# Minibinder variants against a DUF1844 domain-containing protein

The binder covers a mostly helical surface on its target, a DUF1844 domain-containing protein from Verrucomicrobiota. Two helical stretches and a neighbouring loop form the site, where methionine, leucine and alanine side chains lie among polar and charged ones. All structures and binding outcomes here are predictions from a modelled interface, not measurements.

Target sequence: MKPQPINEQELSDATRREIYSKLFLDFVMQHAQTALALLGKMPGVKASTESEPIEMDPASAKALIDQLEMIREKTRGNLSAEERELLDRSIHALHKDFLNVMETQSSSTAPNAPDHA

Starting binder sequence: PSEETKKRVKELALKALEKLGGDFEKFLEALKEFVAANPKYIVLYMEVSDALEEFAGLDDAEEKIIEFLVENADFYLDALERFLEEVEAQ

Folding the sequences together gives this model.
Amino acid sequence: MKPQPINEQELSDATRREIYSKLFLDFVMQHAQTALALLGKMPGVKASTESEPIEMDPASAKALIDQLEMIREKTRGNLSAEERELLDRSIHALHKDFLNVMETQSSSTAPNAPDHA
Amino acid sequence: PSEETKKRVKELALKALEKLGGDFEKFLEALKEFVAANPKYIVLYMEVSDALEEFAGLDDAEEKIIEFLVENADFYLDALERFLEEVEAQ
Repeated sequence: MKPQPINEQELSDATRREIYSKLFLDFVMQHAQTALALLGKMPGVKASTESEPIEMDPASAKALIDQLEMIREKTRGNLSAEERELLDRSIHALHKDFLNVMETQSSSTAPNAPDHA
Repeated sequence: PSEETKKRVKELALKALEKLGGDFEKFLEALKEFVAANPKYIVLYMEVSDALEEFAGLDDAEEKIIEFLVENADFYLDALERFLEEVEAQ
């Protein structure tokens, strides 16, 4: 049968869900953006003038990535497809960037460190 | 992604690149500014930035970057349409 038109209660629920989705996406993006900057992966902002707002801090970046992972677990089964895809891809990309940074920082004299890439 | 989506994403990326002088460094910088104003596309920036660093210096870097975008076409389509609009407004 034809779907019913959206009534007031369904419209109110849809509006709330849209607002929360935008807030959720903003939360993920802010964490990813800040973590990325803390990993030094924002080449356009590496000027060493007085406008140097974020120093590289991989430990703080990891904390932000851990928060995204925690949120992913706590929201399991409760995200739209769009929200889940953005969150999953953000965590994946940030993990790659974090591991790259940690390998660079720890590759001084390690005898078994991989040399190829 | 469908062949239609792949073709569209390739077309969008090449057109944006052309408007930016055929320079992927300028492409990445413009993309960074676009994402700052449209934060929902931060993943596109991260993934393209990683690809550009990975392919830097290769003779076929442009082909590899375009292929990367095409392989992820479903995820990138909306972002590239909005990005091209931003580039064309410059």

The 90-residue binder meets this surface with helix 3, the loop before it, and parts of helices 2 and 4. Every mutation is in the binder, and each trial is made from and compared with the running best, initially the starting design.

1. K40N, M46T and D50K come together. Loop residue Lys40 rests on target Met29. In helix 3, Met46 lies against target Leu36, Ser90, Ala93 and Leu94, while Asp50 sits near the like charge of target Asp97. Predicted affinity is far lower, and the start remains the running best. The variant cannot be placed reliably on the target, so its contacts are unknown. Shortening Met46 may cost hydrophobic packing, but the mutations cannot be judged separately.

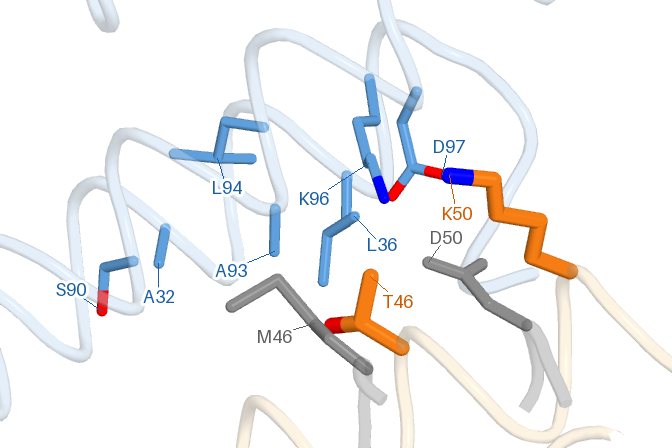
M46T and D50K near target Leu36, Ala93, Leu94 and Asp97, with old side chains in gray, new ones in orange and target residues in blue. The close-ups each come from a single predicted structure, whose polar contacts are dashed; a bond that most other predictions lack is treated as absent in the text.

2. D50N turns the helix 3 carboxylate near target Asp97 into an amide. The variant is predicted to bind more tightly and becomes the running best. Asn50 only grazes target Ala93, Lys96 and Asp97, so the likely benefit is relief of charge repulsion without added bulk. Elsewhere, binder Ile42 takes over from Lys32 against target Met42, and binder Phe75 reaches target Leu86.

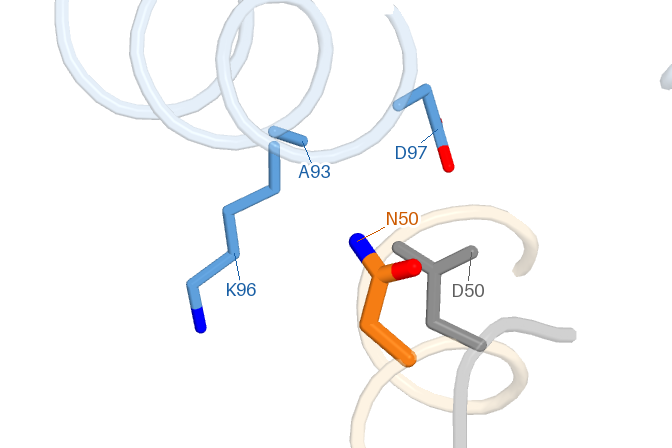
D50N beside target Ala93, Lys96 and Asp97.

3. N72Y puts an aromatic ring in helix 4, where Asn72 hydrogen bonds to target Arg89. It scores far below the running best and is dropped. Tyr72 leans on the arginine without the hydrogen bond, and binder Ile42 loses target Met29. The ring probably trades a well-placed polar contact for bulk that shifts the binder.

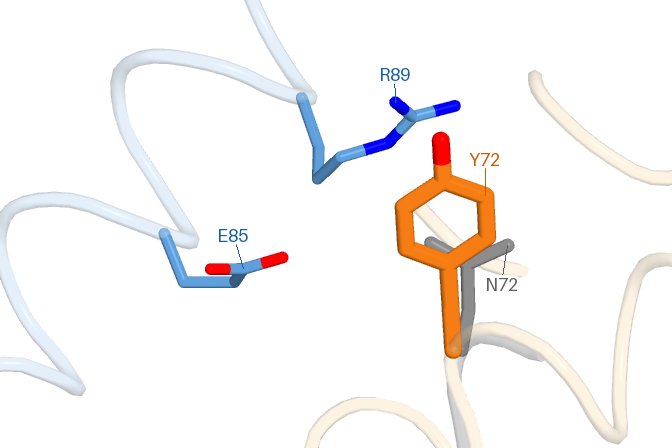
N72Y with target Glu85 and Arg89, the old binder superimposed on the new pose.

4. M46W enlarges the helix 3 methionine that nestles among target Leu36, Ala93 and Leu94. Predicted binding is much weaker, and methionine stays. No dependable model of the complex emerges. A plausible reading is that this nonpolar patch accommodates a flexible, unbranched chain but has no room for a rigid indole.

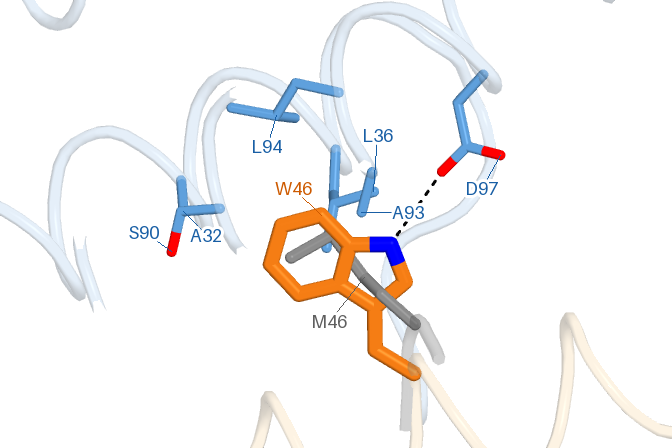
M46W among target Ala32, Leu36, Ser90, Ala93, Leu94 and Asp97.

5. N50Y replaces the helix 3 asparagine that lightly touches target Ala93, Lys96 and Asp97. Predicted affinity is much lower, so Asn50 is retained. Tyr50 lies against target Lys96, and the contacts alone do not explain so large a loss. A big ring may simply fit poorly at this charged part of the site.

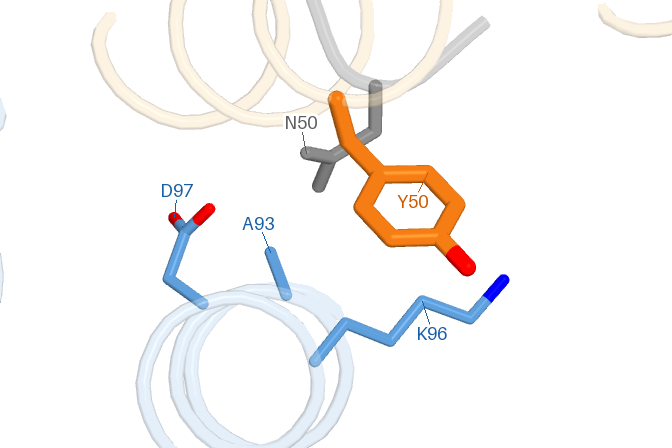
N50Y next to target Ala93, Lys96 and Asp97.

6. K40L places a hydrophobic side chain in the loop, where Lys40 contacts target Met29. The variant scores below the running best and is set aside. Leu40 settles against target Leu25 instead of Met29, which suggests that the branched side chain seats the loop less favorably.

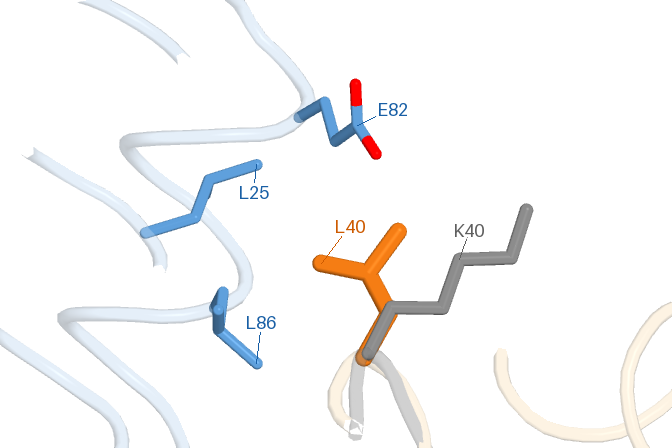
K40L with target Leu25, Glu82 and Leu86, the old binder overlaid on the new pose.

7. K40Q exchanges the same lysine, on target Met29, for a neutral polar residue. Predicted affinity is essentially unchanged, and the running best keeps Lys40. Gln40 preserves the Met29 contact, although binder Phe75 loses target Leu86. The positive charge seems dispensable here, with another long, flexible side chain serving about as well.

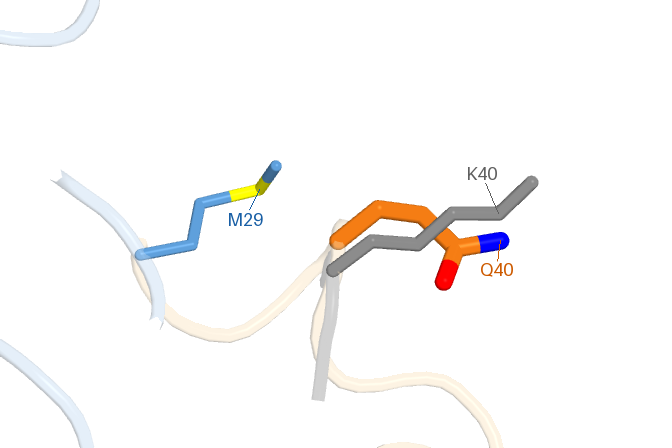
K40Q beside target Met29.

8. E47Q removes the charge from Glu47 in helix 3, which lies along target Arg89 and forms a salt bridge with it. The variant is predicted to bind far more weakly and is not kept. Gln47 still hydrogen bonds to the arginine. Since the two side chains have nearly the same shape, the loss points to the importance of the ion pair.

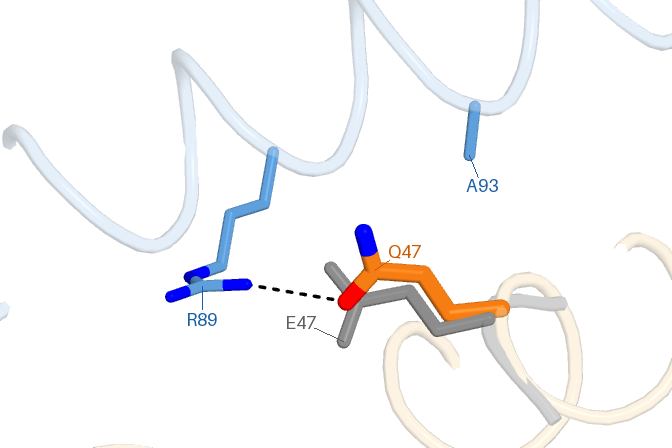
E47Q with target Arg89 and Ala93.

9. V35S, N50D and E54I alter residues that only brush the target: Val35 in helix 2 at target Met42 and, in helix 3, Asn50 at target Ala93, Lys96 and Asp97, and Glu54 at target Lys96. The combination scores far below the running best and is discarded. Binder Ser35 and Ala36 gain backbone hydrogen bonds to target Gln33, but Ile54 finds no lasting partner and binder Val43 loses target Arg89. Asp50 touches Lys96 and again puts a negative charge near Asp97. That repulsion would agree with trial 2, though the other mutations may contribute.

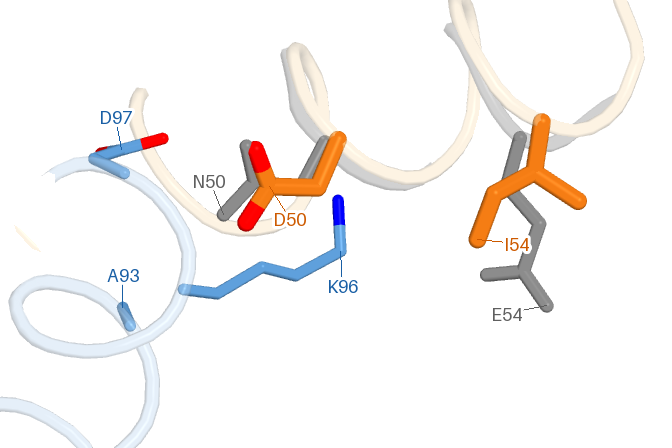
N50D and E54I near target Ala93, Lys96 and Asp97.

10. E47M substitutes a nonpolar chain for the helix 3 glutamate paired with target Arg89. Predicted affinity is far lower, and Glu47 stays. Met47 still lies against the arginine but cannot form a salt bridge, and binder Val43 comes away from target Arg89 and Ser90. Packing alone appears insufficient at this position.

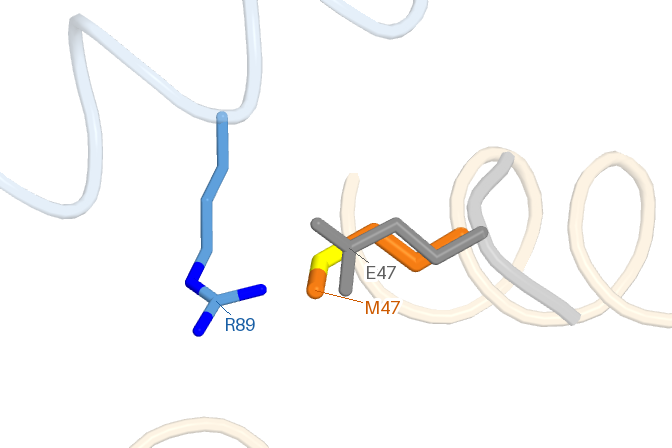
E47M beside target Arg89.

11. V35L lengthens the helix 2 valine that skims target Met42. This variant is predicted to bind much more tightly and becomes the running best. Leu35 has no persistent contact with the target, but its neighbour Ala36 now meets target Pro43. The effect is probably indirect: leucine favors a helix more than valine does and may adjust how helix 2 sits. The contacts hardly account for the size of the gain.

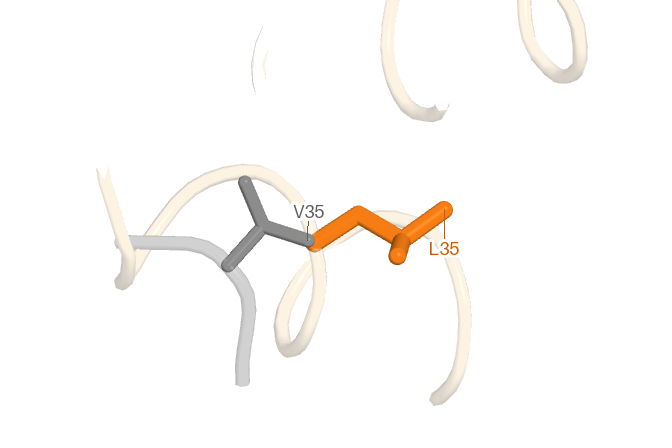
V35L, with the old binder superimposed on the new pose and no target residue near enough to draw.

12. V43D introduces a charge in helix 3, where Val43 fits against target Leu86, Arg89 and Ser90. Modelled binding is far weaker, so valine remains. Asp43 still touches Leu86 and Arg89 and forms a salt bridge with the latter. Binder Met46 gains target Ser90, and binder Glu53 pairs with target Lys41. However, binder Asn72 loses its hydrogen bond to Arg89, and binder Phe75 leaves Leu86. The cost of partly burying a carboxylate and disturbing these neighbours likely outweighs the new ion pairs.

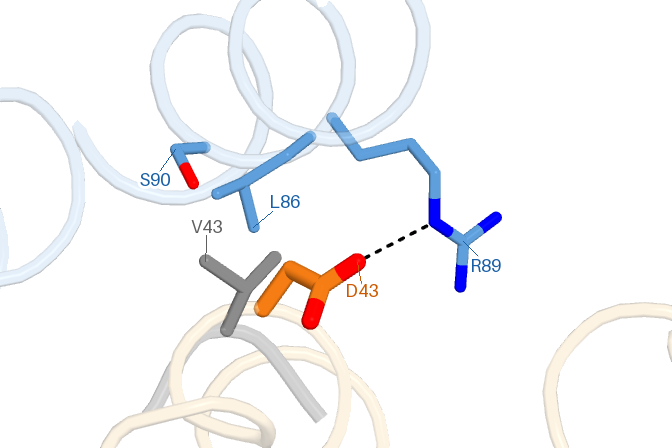
V43D among target Leu86, Arg89 and Ser90.

13. E47D shortens the helix 3 glutamate that both lies along target Arg89 and pairs with its charge. The variant scores well below the running best, a large loss, and is dropped. Asp47 keeps the salt bridge but no longer packs against the arginine. Taken with the glutamine and methionine variants, this suggests that the position needs both charge and reach.

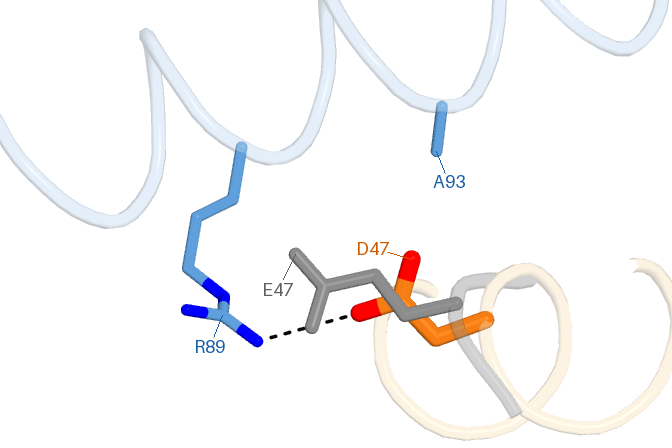
E47D with target Arg89 and Ala93.

14. P39K, L58S and E63D are made together. Pro39, in the loop before helix 3, has only glancing contact with target Met29 and Gln33. Neither Leu58 in the next loop nor Glu63 in helix 4 steadily touches the target. Predicted affinity is higher, and all three mutations enter the running best. Lys39 forms a salt bridge with target Asp26, hydrogen bonds to target Gln30, and runs along Met29, Gln30 and Gln33. Ser58 and Asp63 remain off the interface. Lys39 is thus the likeliest contributor, although no variant isolates it.

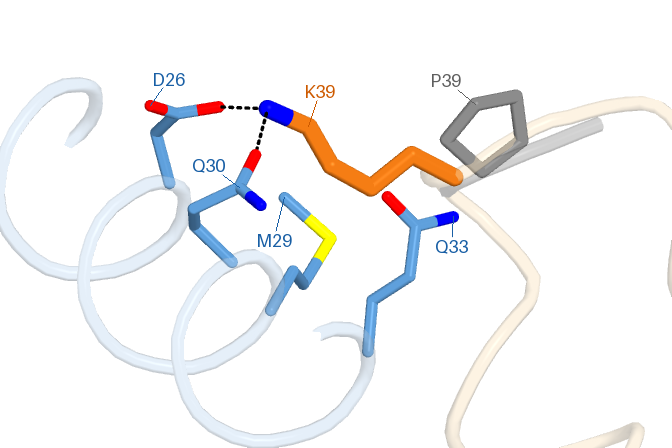
P39K beside target Asp26, Met29, Gln30 and Gln33.

15. V43N puts a neutral amide in place of the helix 3 valine seated on target Leu86, Arg89 and Ser90. The binder is predicted to bind much more weakly, and Val43 is retained. Asn43 touches Leu86 and hydrogen bonds to Ser90 but gives up Arg89. As with aspartate, a new polar interaction apparently cannot replace the nonpolar fit of valine.

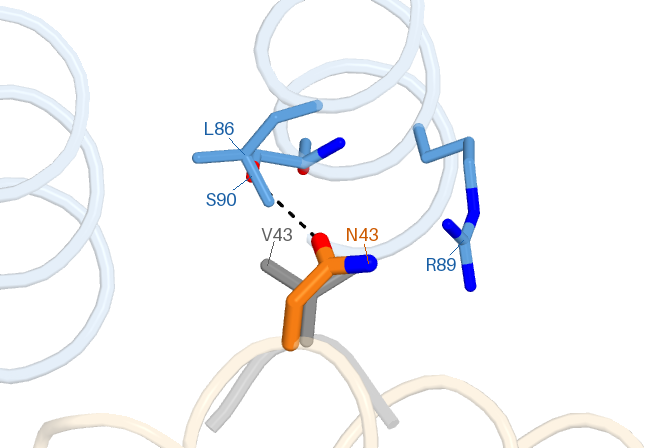
V43N with target Leu86, Arg89 and Ser90.

16. K40H, M46R and N72D span the interface. Loop residue Lys40 now only grazes target Met29, Met46 in helix 3 sits among target Leu36, Ala93 and Leu94, and Asn72 in helix 4 hydrogen bonds to target Arg89. Predicted affinity is far lower, and none is kept. His40 rests on Met29. Arg46 contacts target Leu36 and Lys41 and pairs with target Asp97, but brings its charge near that of Lys41. Asp72 likewise pairs with Arg89 while approaching the negative target Glu85. Binder Ile42 moves from target Met29 and Ala32 to Leu36, and binder Lys39 loses its packing against target Gln30. Repulsion and lost hydrophobic contact may both matter, but no single mutation can be blamed.

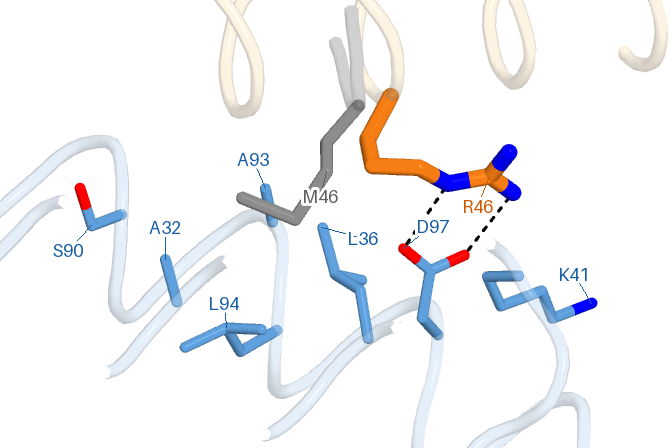
M46R among target Leu36, Lys41, Ala93, Leu94 and Asp97.

The best design overall comes from trial 14. It carries V35L, P39K, D50N, L58S and E63D, has a confidently modelled interface, and is predicted to bind far more tightly than the start.

Final binder sequence: PSEETKKRVKELALKALEKLGGDFEKFLEALKEFLAANKKYIVLYMEVSNALEEFAGSDDAEDKIIEFLVENADFYLDALERFLEEVEAQ

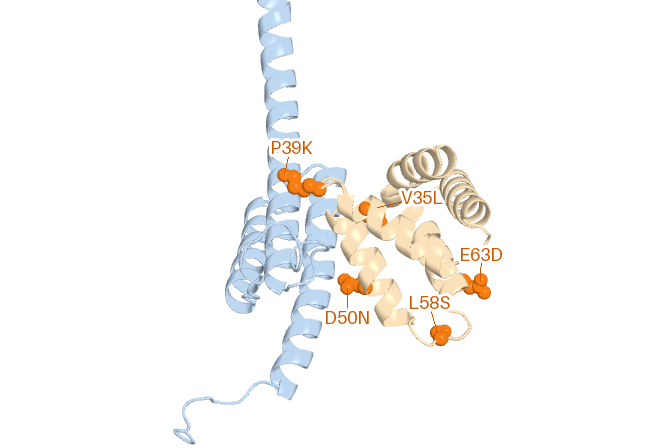
The whole final complex, with the target in pale blue, the binder in pale orange and side chains that differ from the start as orange spheres.

Against this target, the predictions favor a nonpolar face on binder helix 3. Compact Val43 sits on target Leu86, Arg89 and Ser90, and flexible Met46 on target Leu36, Ala93 and Leu94. Binder Ile42 and Tyr45, never varied, extend this face toward target Met29 and Pro43. Target Arg89 is best served by a full-length glutamate at binder position 47 and a small hydrogen-bonding amide at 72, with binder Phe75 alongside.

Around that core, the predictions favor a small neutral residue at binder position 50 near target Asp97, leucine at 35, and probably lysine at 39 facing target Asp26. Position 40 accepts lysine or glutamine better than leucine. In the final model, binder Glu53 and Glu54 also pair with target Lys41 and Lys96, respectively. The predictions disfavor large aromatics at binder positions 46, 50 and 72, polar residues at 43, a shorter or uncharged side chain at 47, and like charges facing each other across the interface.